Review of a helical minibinder against a bacterial ketosteroid isomerase-like protein

The target was a ketosteroid isomerase-like protein from Bacteria, and the sequence used may be one domain of it.

Target sequence: MDDHITSIDEIMELERETCRRFQAGDVEFAMDQFVDNVVLLNPGSEILVGKEHERAALIEASKMKDLEMSWEPTEANVSASEDLAYVYGIIKIKTPDNVEMTEKYVTIWKKIDSKWKLALQIRNSNQ

The binder was a 63-residue minibinder built from two helices.

Starting design: MSRDDDDDRRRRRRDRDEAARRLLRTMIDAIVDAAKKGDDSAESVRSFFYSLLMLLLRRLRRR

Backbone model:
């Protein structure tokens, strides 16, 4: 079996499931994927360290019934040693008046105790 | 272009501006709620929505 392909498929599905769970109001599924000391690089912000920052943001986002927010991974790439990976993709936000906007994102994953965990996240505005 | 088309265009713009103001208020409320927690939660929420905030402010400023 090609472990490289299996790891790509696993990470891609984790990101898709995180989006589905967020849309269903389950923020904690996403939090389980992060390392505790995740690094967050958001536009207009200093560097934030700690998954509690993302938990706070996702909780508030999940309360906003007027927004549709989703993300879709485009491609994952895994290191030859199967211990580091990156994903890039698109975030879409749709307002109540049907204006759509997009952002780009990157996630960096590490394999820790045989589990892929999200260690760094970048959001890059198209604005 | 008929008068009905012009009236429809003006109504759609007013509706979009009102929707943008409502959404902006909702986002500000979320930031304030996060500020009650401390621990940089307000910064986390504000920056999470940065792109949307900039878009909304641009749309309202043009009016």
């Amino acid at each position: 079996m090609d472990d490289h392909i299996t790891s790509i498929d696993e990470i891609m599905e984790l990101e898709r499931e995180t989006c589905r769970r967020f849309q269903a109001g389950d923020v904690e599924f996403a939090m389980d994927q992060f390392v505790d000391n995740v690094v967050l690089l958001n536009p207009g912000s200093e560097i934030l360290v700690g998954k509690e920052h993302e938990r706070a943001a996702l909780i508030e986002a999940s309360k906003m019934k007027d927004l549709e927010m989703s993300w879709e991974p485009t491609e994952a790439n895994v290191s030859a040693s199967e211990d580091l990976a990156y994903v890039y993709g698109i975030i879409k936000i749709k307002t109540p008046d049907n204006v759509e906007m997009t952002e780009k994102y990157v996630t960096i994953w590490k394999k820790i105790d045989s589990k892929w965990k999200l260690a760094l996240q970048i959001r890059n505005s198209n604005q | 272009m008929s008068r009905d088309d012009d009236d429809d265009r003006r109504r759609r713009r007013r509706d979009r501006d009102e929707a943008a103001r409502r959404l902006l208020r909702t986002m500000i409320d979320a930031i304030v709620d996060a500020a009650k927690k401390g621990d940089d939660s307000a910064e986390s929420v504000r920056s999470f929505f940065y792109s949307l905030l900039m878009l909304l402010l641009r749309r309202l400023r043009r009016r």

The second helix carried most of the starting interface. At its centre, the binder's Phe48 sat among the target's Glu54, Ala57, Leu58, Ala61, Met69 and Arg123, while Phe49 beside it met Ala61, Met64 and Leu67. Nearby, Arg46 and Tyr50 reached the target loop around Gly44, and Ser44 hydrogen-bonded to the target's His53. Further along, Leu52 and Leu55 lay against the target's strands, and Arg59 formed a salt bridge with its Asp97. The first helix added lighter contacts, and its Asp33 lay close to the target's Glu60, which has the same charge. No one has measured binding here: the structures and the effects of every swap are a prediction model's output. Each mutant carried two swaps, so its result belongs to the pair unless another mutant separates them.

The first mutant paired Arg46 to Lys with Phe48 to Tyr, both on the second helix. Together they were expected to weaken the complex with the target severely. Arg46 had hydrogen-bonded through its side chain to the backbone of the target's Gly44, and Lys46 held no steady contact. Tyr48 kept most of Phe48's neighbours and the backbone hydrogen bond to Arg123, but lost Glu54. A likely reason is that lysine, though also positively charged, could not replace arginine's hydrogen bonding at the loop. The starting design remained the best design so far.

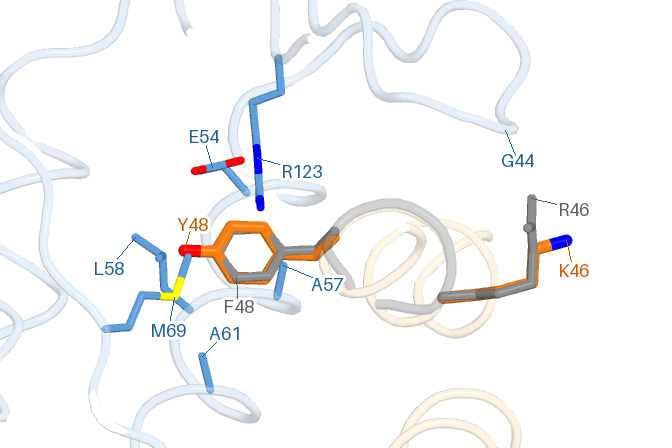
Arg46 to Lys and Phe48 to Tyr, with the old side chains in gray, the new ones in orange and the target's residues, including Gly44, Ala57, Leu58 and Arg123, in blue. Throughout, dashed lines are the polar contacts of just the one model drawn; the description keeps to bonds found in a majority of the models.

The next mutant kept Arg46 and combined Phe48 to Tyr with Phe49 to Leu, two neighbours at the centre of the interface. Once both were made, the binder was predicted to grip the target far more loosely than the best design so far. The model could not place this mutant reliably, so its new contacts cannot be read. Phe48 and Phe49 had both sat against largely nonpolar target surface, and the pair may have suffered from adding a polar hydroxyl at one position and losing an aromatic ring at the other. The starting design still stood.

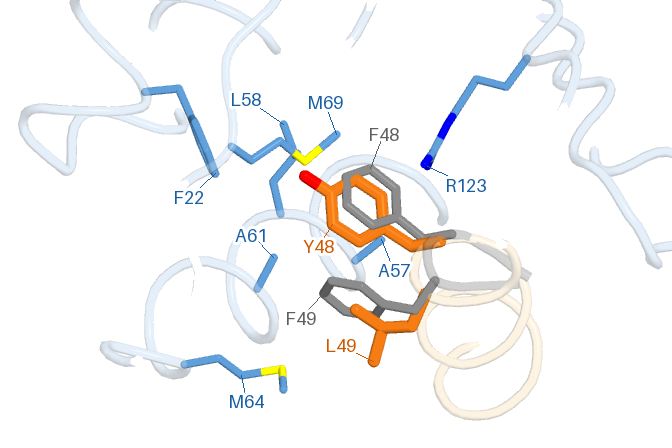
Phe48 to Tyr and Phe49 to Leu, shown with the target's Ala57, Leu58, Ala61, Met64, Met69 and Arg123.

Then came Asp33 to Arg on the first helix and Ser44 to Ala on the second. With both in place, the binder was predicted to outperform the best design so far. Asp33 had faced the target's Glu60 with like charge; Arg33 formed a salt bridge with it, although it also lay near the positive Lys63. Ala44 gave up Ser44's hydrogen bond to His53 but still touched that residue. The reversal of charge opposite Glu60 is the plainest candidate for the gain. This mutant became the best design so far.

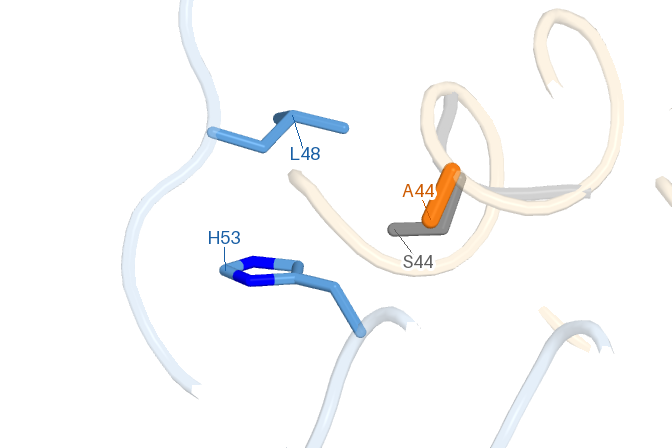
Ser44 to Ala, beside the target's Leu48 and His53.

Built on that design, the next mutant took Ser41 to Leu, at the start of the second helix, and Leu55 to Phe, further along it. With the two swaps, its engagement with the target was likely to be enhanced. Ser41 had made only slight contact with the target's His53 and Ala56, whereas Leu41 rested against Glu52 and His53. Phe55 kept Leu55's two partners, Val99 and Met101. Greater nonpolar bulk at both positions may have helped, despite the loss of a few light contacts elsewhere. This mutant was carried forward as the best design so far.

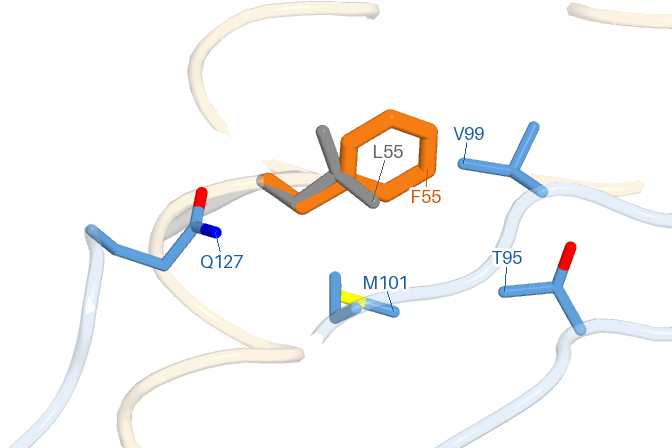
Leu55 to Phe, near the target's Thr95, Val99, Met101 and Gln127.

Ala44 to Ile and Phe48 to His were tried next, both on the second helix. The pair was expected to weaken the complex with the target severely. Ala44 had touched His53, and Phe48 had filled the central nonpolar site, but the mutant's own contacts could not be read from an unreliable pose. Histidine's greater polarity may have suited that site poorly. The best design so far did not change.

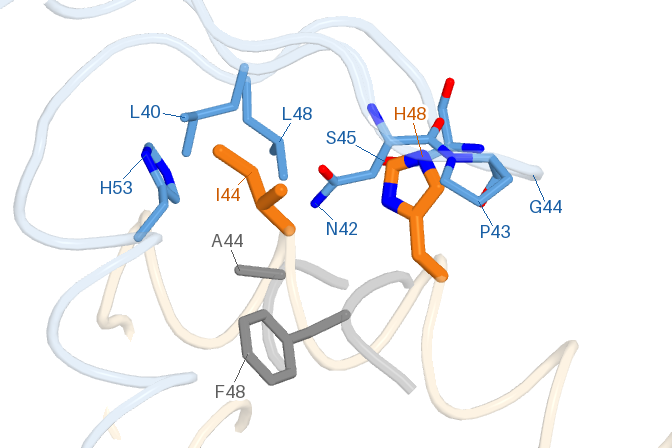
Phe48 to His and Ala44 to Ile, with the mutant laid onto the earlier design's pose near the target's Asn42, Pro43, Leu48 and His53.

The following mutant trimmed two side chains, with Val45 to Ala and Phe49 to Leu. Once made, these swaps were predicted to leave the binder gripping the target far more loosely than the best design so far. Val45 had covered the target's Ala56 and Glu60, and Phe49 had met Ala61, Met64 and Leu67. No dependable new pose was available, but the loss of nonpolar bulk at both positions offers a simple explanation. The earlier design was kept.

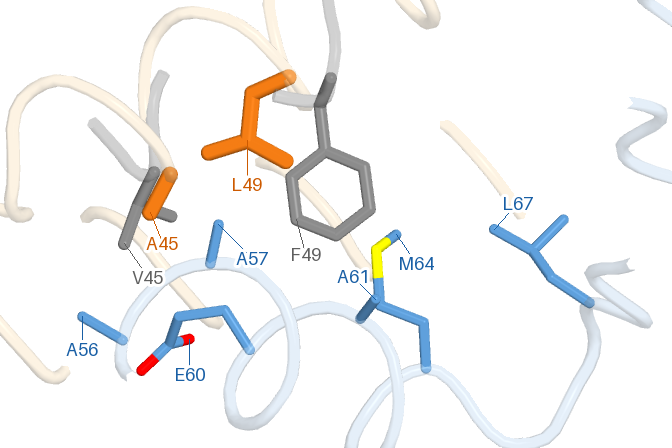
Phe49 to Leu and Val45 to Ala, against the target's Ala56, Glu60, Ala61, Met64 and Leu67.

Ala44 to Phe was then joined with Tyr50 to Leu. With both in place, the binder was predicted to underperform the best design so far. Phe44 gained many neighbours, among them the target's Leu48, His53, Glu54 and Ala57. Leu50, however, kept only slight contact with Pro43 and Gly44 and lost Ser125, and Asp40 lost its hydrogen bond to His53. The extra contacts at position 44 evidently did not make up for the rest, perhaps because the larger side chain disturbed its surroundings. The best design so far held its place.

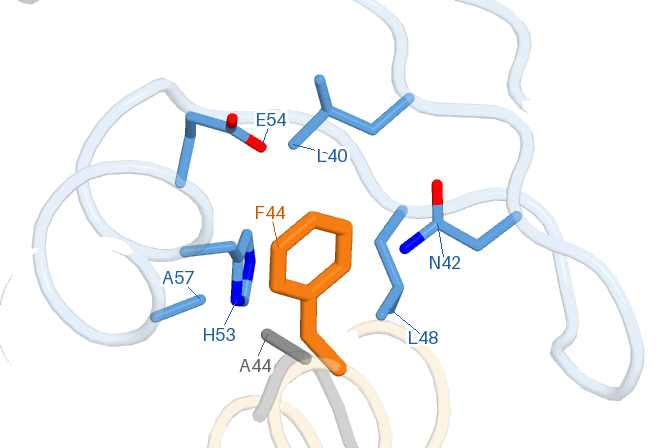
Ala44 to Phe, among the target's Leu40, Asn42, Leu48, His53, Glu54 and Ala57.

Next came Glu43 to Ala and Phe49 to Ile on the second helix. With these swaps, the binder's engagement with the target was likely to be badly impaired. Glu43 had hydrogen-bonded to the target's Ser45 and to the backbone of Glu46; Ala43 made neither bond and only grazed Leu48. Ile49 kept Met64 but lost Ala61 and Leu67. Alanine's inability to hydrogen-bond through its side chain and isoleucine's smaller size both fit the result. Neither swap was carried forward.

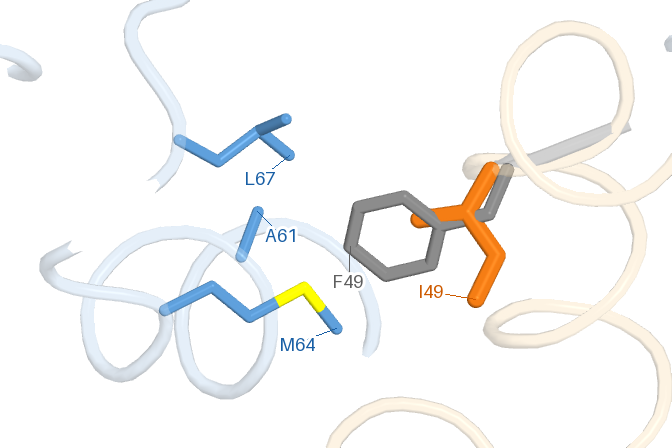
Phe49 to Ile, facing the target's Ala61, Met64 and Leu67.

Phe48 to Gln and Phe55 to His put more polar side chains at two nonpolar contact points. The pair was expected to weaken the complex with the target severely. Phe48 had occupied the central site, and Phe55 had met Val99 and Met101 on the target's strands. The mutant's pose was too uncertain to show what replaced those contacts, though the mismatch in polarity is a reasonable inference. The best design so far stayed as it was.

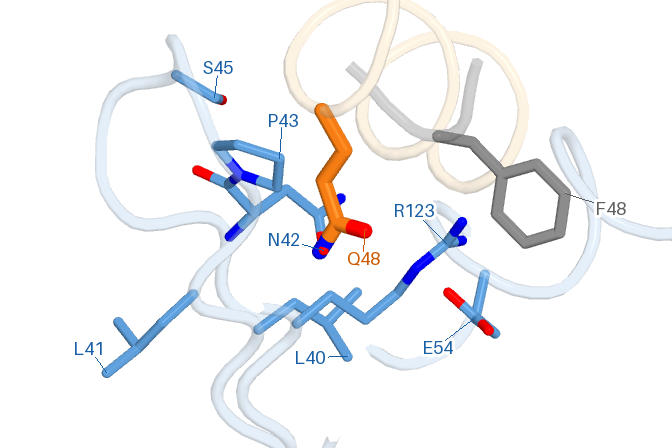
Phe48 to Gln, with the mutant laid onto the earlier design's pose near the target's Asn42, Glu54 and Arg123.

Thr26 to Tyr, on the first helix, was paired with Arg46 to Asn. Once both were made, the binder was predicted to grip the target more loosely than the best design so far. Tyr26 touched the target's Met64, just as Thr26 had, so it showed no clear gain for its size. Asn46 lost the hydrogen bond to the backbone of Gly44, probably because its side chain is much shorter than arginine's. The earlier design was retained.

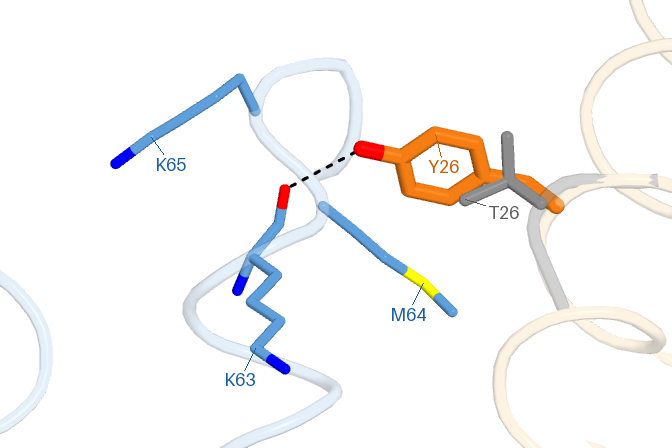
Thr26 to Tyr, near the target's Lys63, Met64 and Lys65.

Ala44 to Pro and Val45 to Asn changed adjacent residues within the second helix. With both in place, the binder was predicted to underperform the best design so far by a wide margin. Ala44 had touched His53 and Val45 had covered Ala56 and Glu60, but the new arrangement could not be modelled reliably. Proline tends to disrupt a helix, which may account for much of the damage. The pair was set aside.

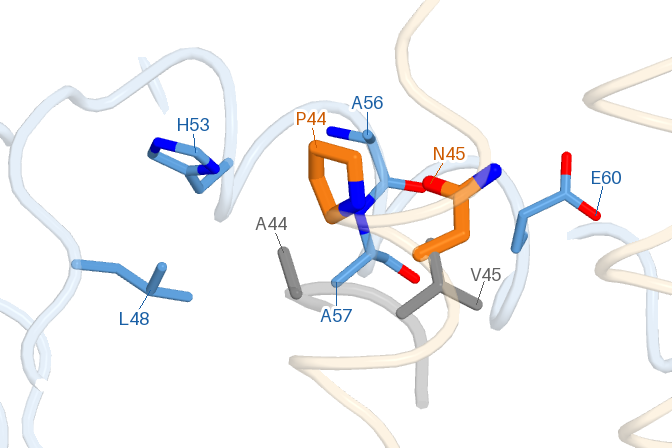
Ala44 to Pro and Val45 to Asn, beside the target's His53, Ala56, Ala57 and Glu60.

Leu23 to Met on the first helix came with Tyr50 to Gly on the second. With the pair, the binder's engagement with the target was likely to be impaired. Met23 moved from slight contact with Leu67, Thr95 and Pro96 to firmer contact with Asp66 and Pro96. Gly50 lost all of Tyr50's steady contacts with Pro43, Gly44 and Ser125, as expected of a residue with no side chain to reach them. The best design so far was unchanged.

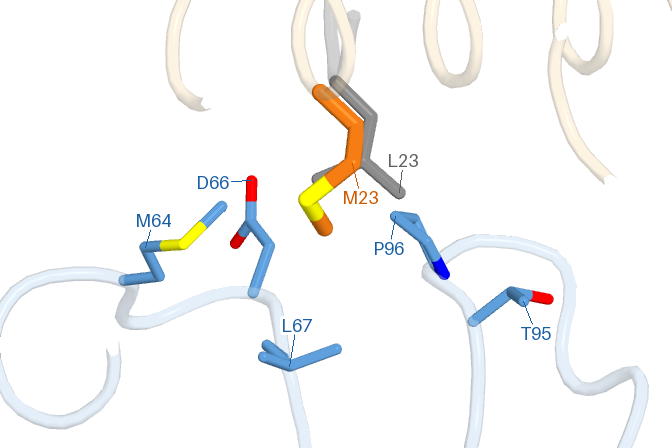
Leu23 to Met, near the target's Met64, Asp66, Leu67, Thr95 and Pro96.

Ala30 to Lys, on the first helix, was tried with Phe55 to Tyr. The two swaps were expected to weaken the complex with the target. Lys30 gained a salt bridge with Glu60 and a contact with Met64, and Tyr55 kept Phe55's contacts with Val99 and Met101. Thr26 lost Met64, and Asp40 lost its hydrogen bond to His53. These contacts do not clearly explain the decline. The existing design was kept.

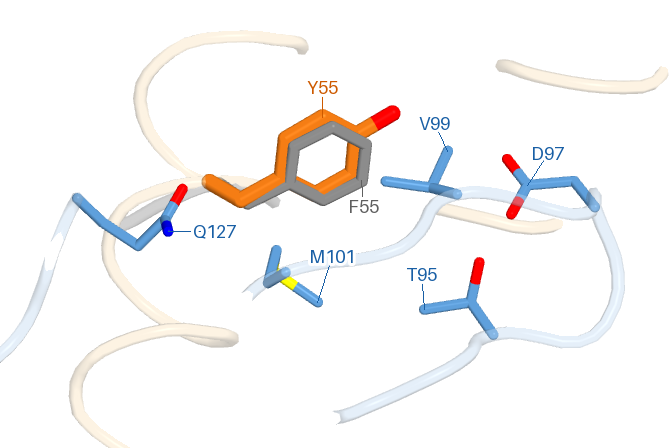
Phe55 to Tyr, close to the target's Thr95, Val99, Met101 and Gln127.

Arg46 to His and Tyr50 to Ser both changed side chains facing the target's Gly44 loop. Once made, they were predicted to leave the binder gripping the target far more loosely than the best design so far. Arg46 had bonded to the backbone of Gly44, while Tyr50 had covered Pro43, Gly44 and Ser125. The new pose was unreliable, but two smaller side chains may have been unable to hold the loop as well. The best design so far remained in place.

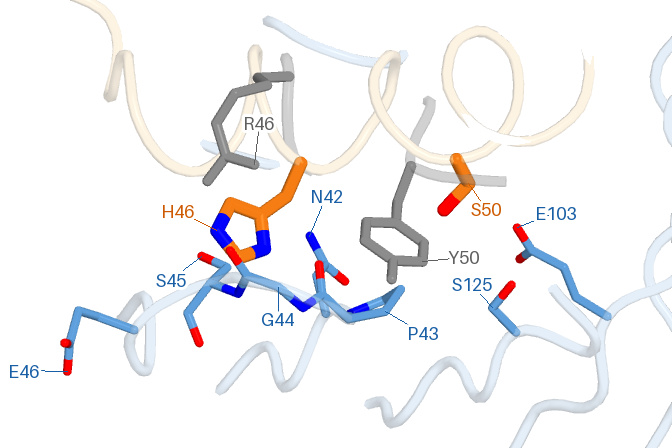
Tyr50 to Ser and Arg46 to His, with the mutant laid onto the earlier design's pose near the target's Pro43, Gly44, Ser45 and Ser125.

Ala44 to Leu was next, along with Arg59 to Gln further down the second helix. With both in place, the binder was predicted to underperform the best design so far by a wide margin. Leu44 added contact with Leu48 while keeping His53, but Asp40 lost its contacts with His53. Gln59 lost the salt bridge to the target's Asp97, a loss that follows from replacing a charged side chain with a neutral one. The pair was not adopted.

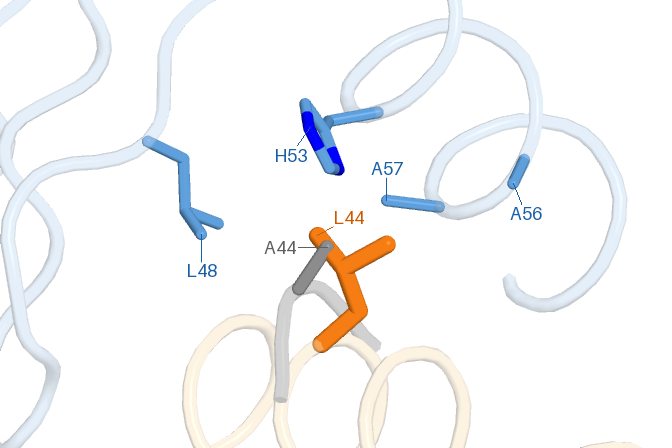
Ala44 to Leu, beside the target's Leu48, His53, Ala56 and Ala57.

The last mutant returned Leu41 to Ser and changed Phe49 to Leu. With these swaps, the binder's engagement with the target was likely to be impaired. Ser41 fell back to slight contact with His53 and Ala56, and Leu49 kept Met64 but lost Ala61 and Leu67. Less nonpolar contact at both positions is the likeliest reason. The best design so far was left unchanged.

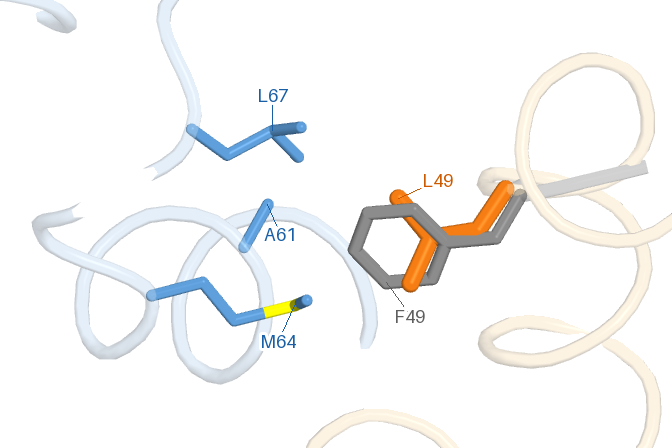
Phe49 to Leu, against the target's Ala61, Met64 and Leu67.

The overall best was therefore the mutant combining Asp33 to Arg, Ser44 to Ala, Ser41 to Leu and Leu55 to Phe. It was predicted to bind far better than the starting design.

Final design: MSRDDDDDRRRRRRDRDEAARRLLRTMIDAIVRAAKKGDDLAEAVRSFFYSLLMFLLRRLRRR

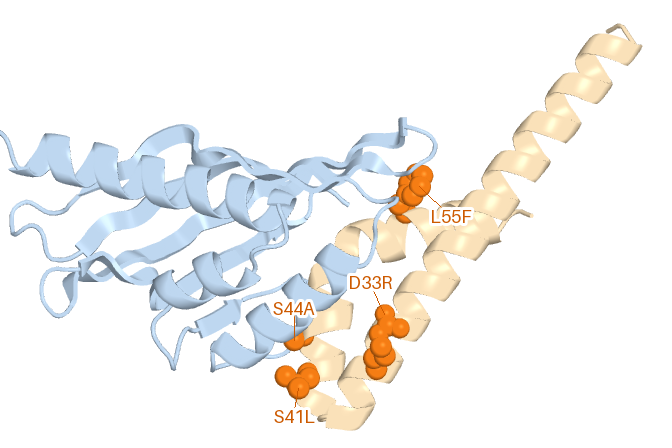
The whole final complex, with the target in pale blue, the binder in pale orange and the side chains that differ from the start as orange spheres.

For this target, the predictions favor a second helix with Phe48 and Phe49 at its centre. Tyr, His and Gln at 48, and Leu and Ile at 49, all appeared in weaker mutants, though always alongside another swap. The site around the target's Ala57, Leu58, Ala61 and Met64 appears to want large, nonpolar aromatic side chains. Val45 beside them is also worth keeping, since Ala and Asn there both came in much weaker pairs.

At the target's Gly44 loop, the predictions favor Arg46 and Tyr50. Lys, Asn and His did not do as well at 46, nor did Leu, Gly and Ser at 50, again only in pairs. Glu43, with its hydrogen bonds to the same loop, and Arg59, opposite the target's Asp97, look useful on thinner evidence.

Near the target's His53, a small Ala44 beside a nonpolar Leu41 is favored. Ile, Phe, Pro and Leu at 44 all came in weaker mutants, even where contacts increased, so a larger side chain there is a risk. Phe55 suits the strand residues Val99 and Met101, while His and Tyr came in weaker pairs. On the first helix, Arg33 suits the negative Glu60 better on charge than Asp33 did, though its gain was never separated from that of Ala44. What to avoid, on these predictions, is polarity or lost bulk at the central phenylalanines, lost hydrogen bonding at the Gly44 loop, and the assumption that more contacts must mean a stronger complex.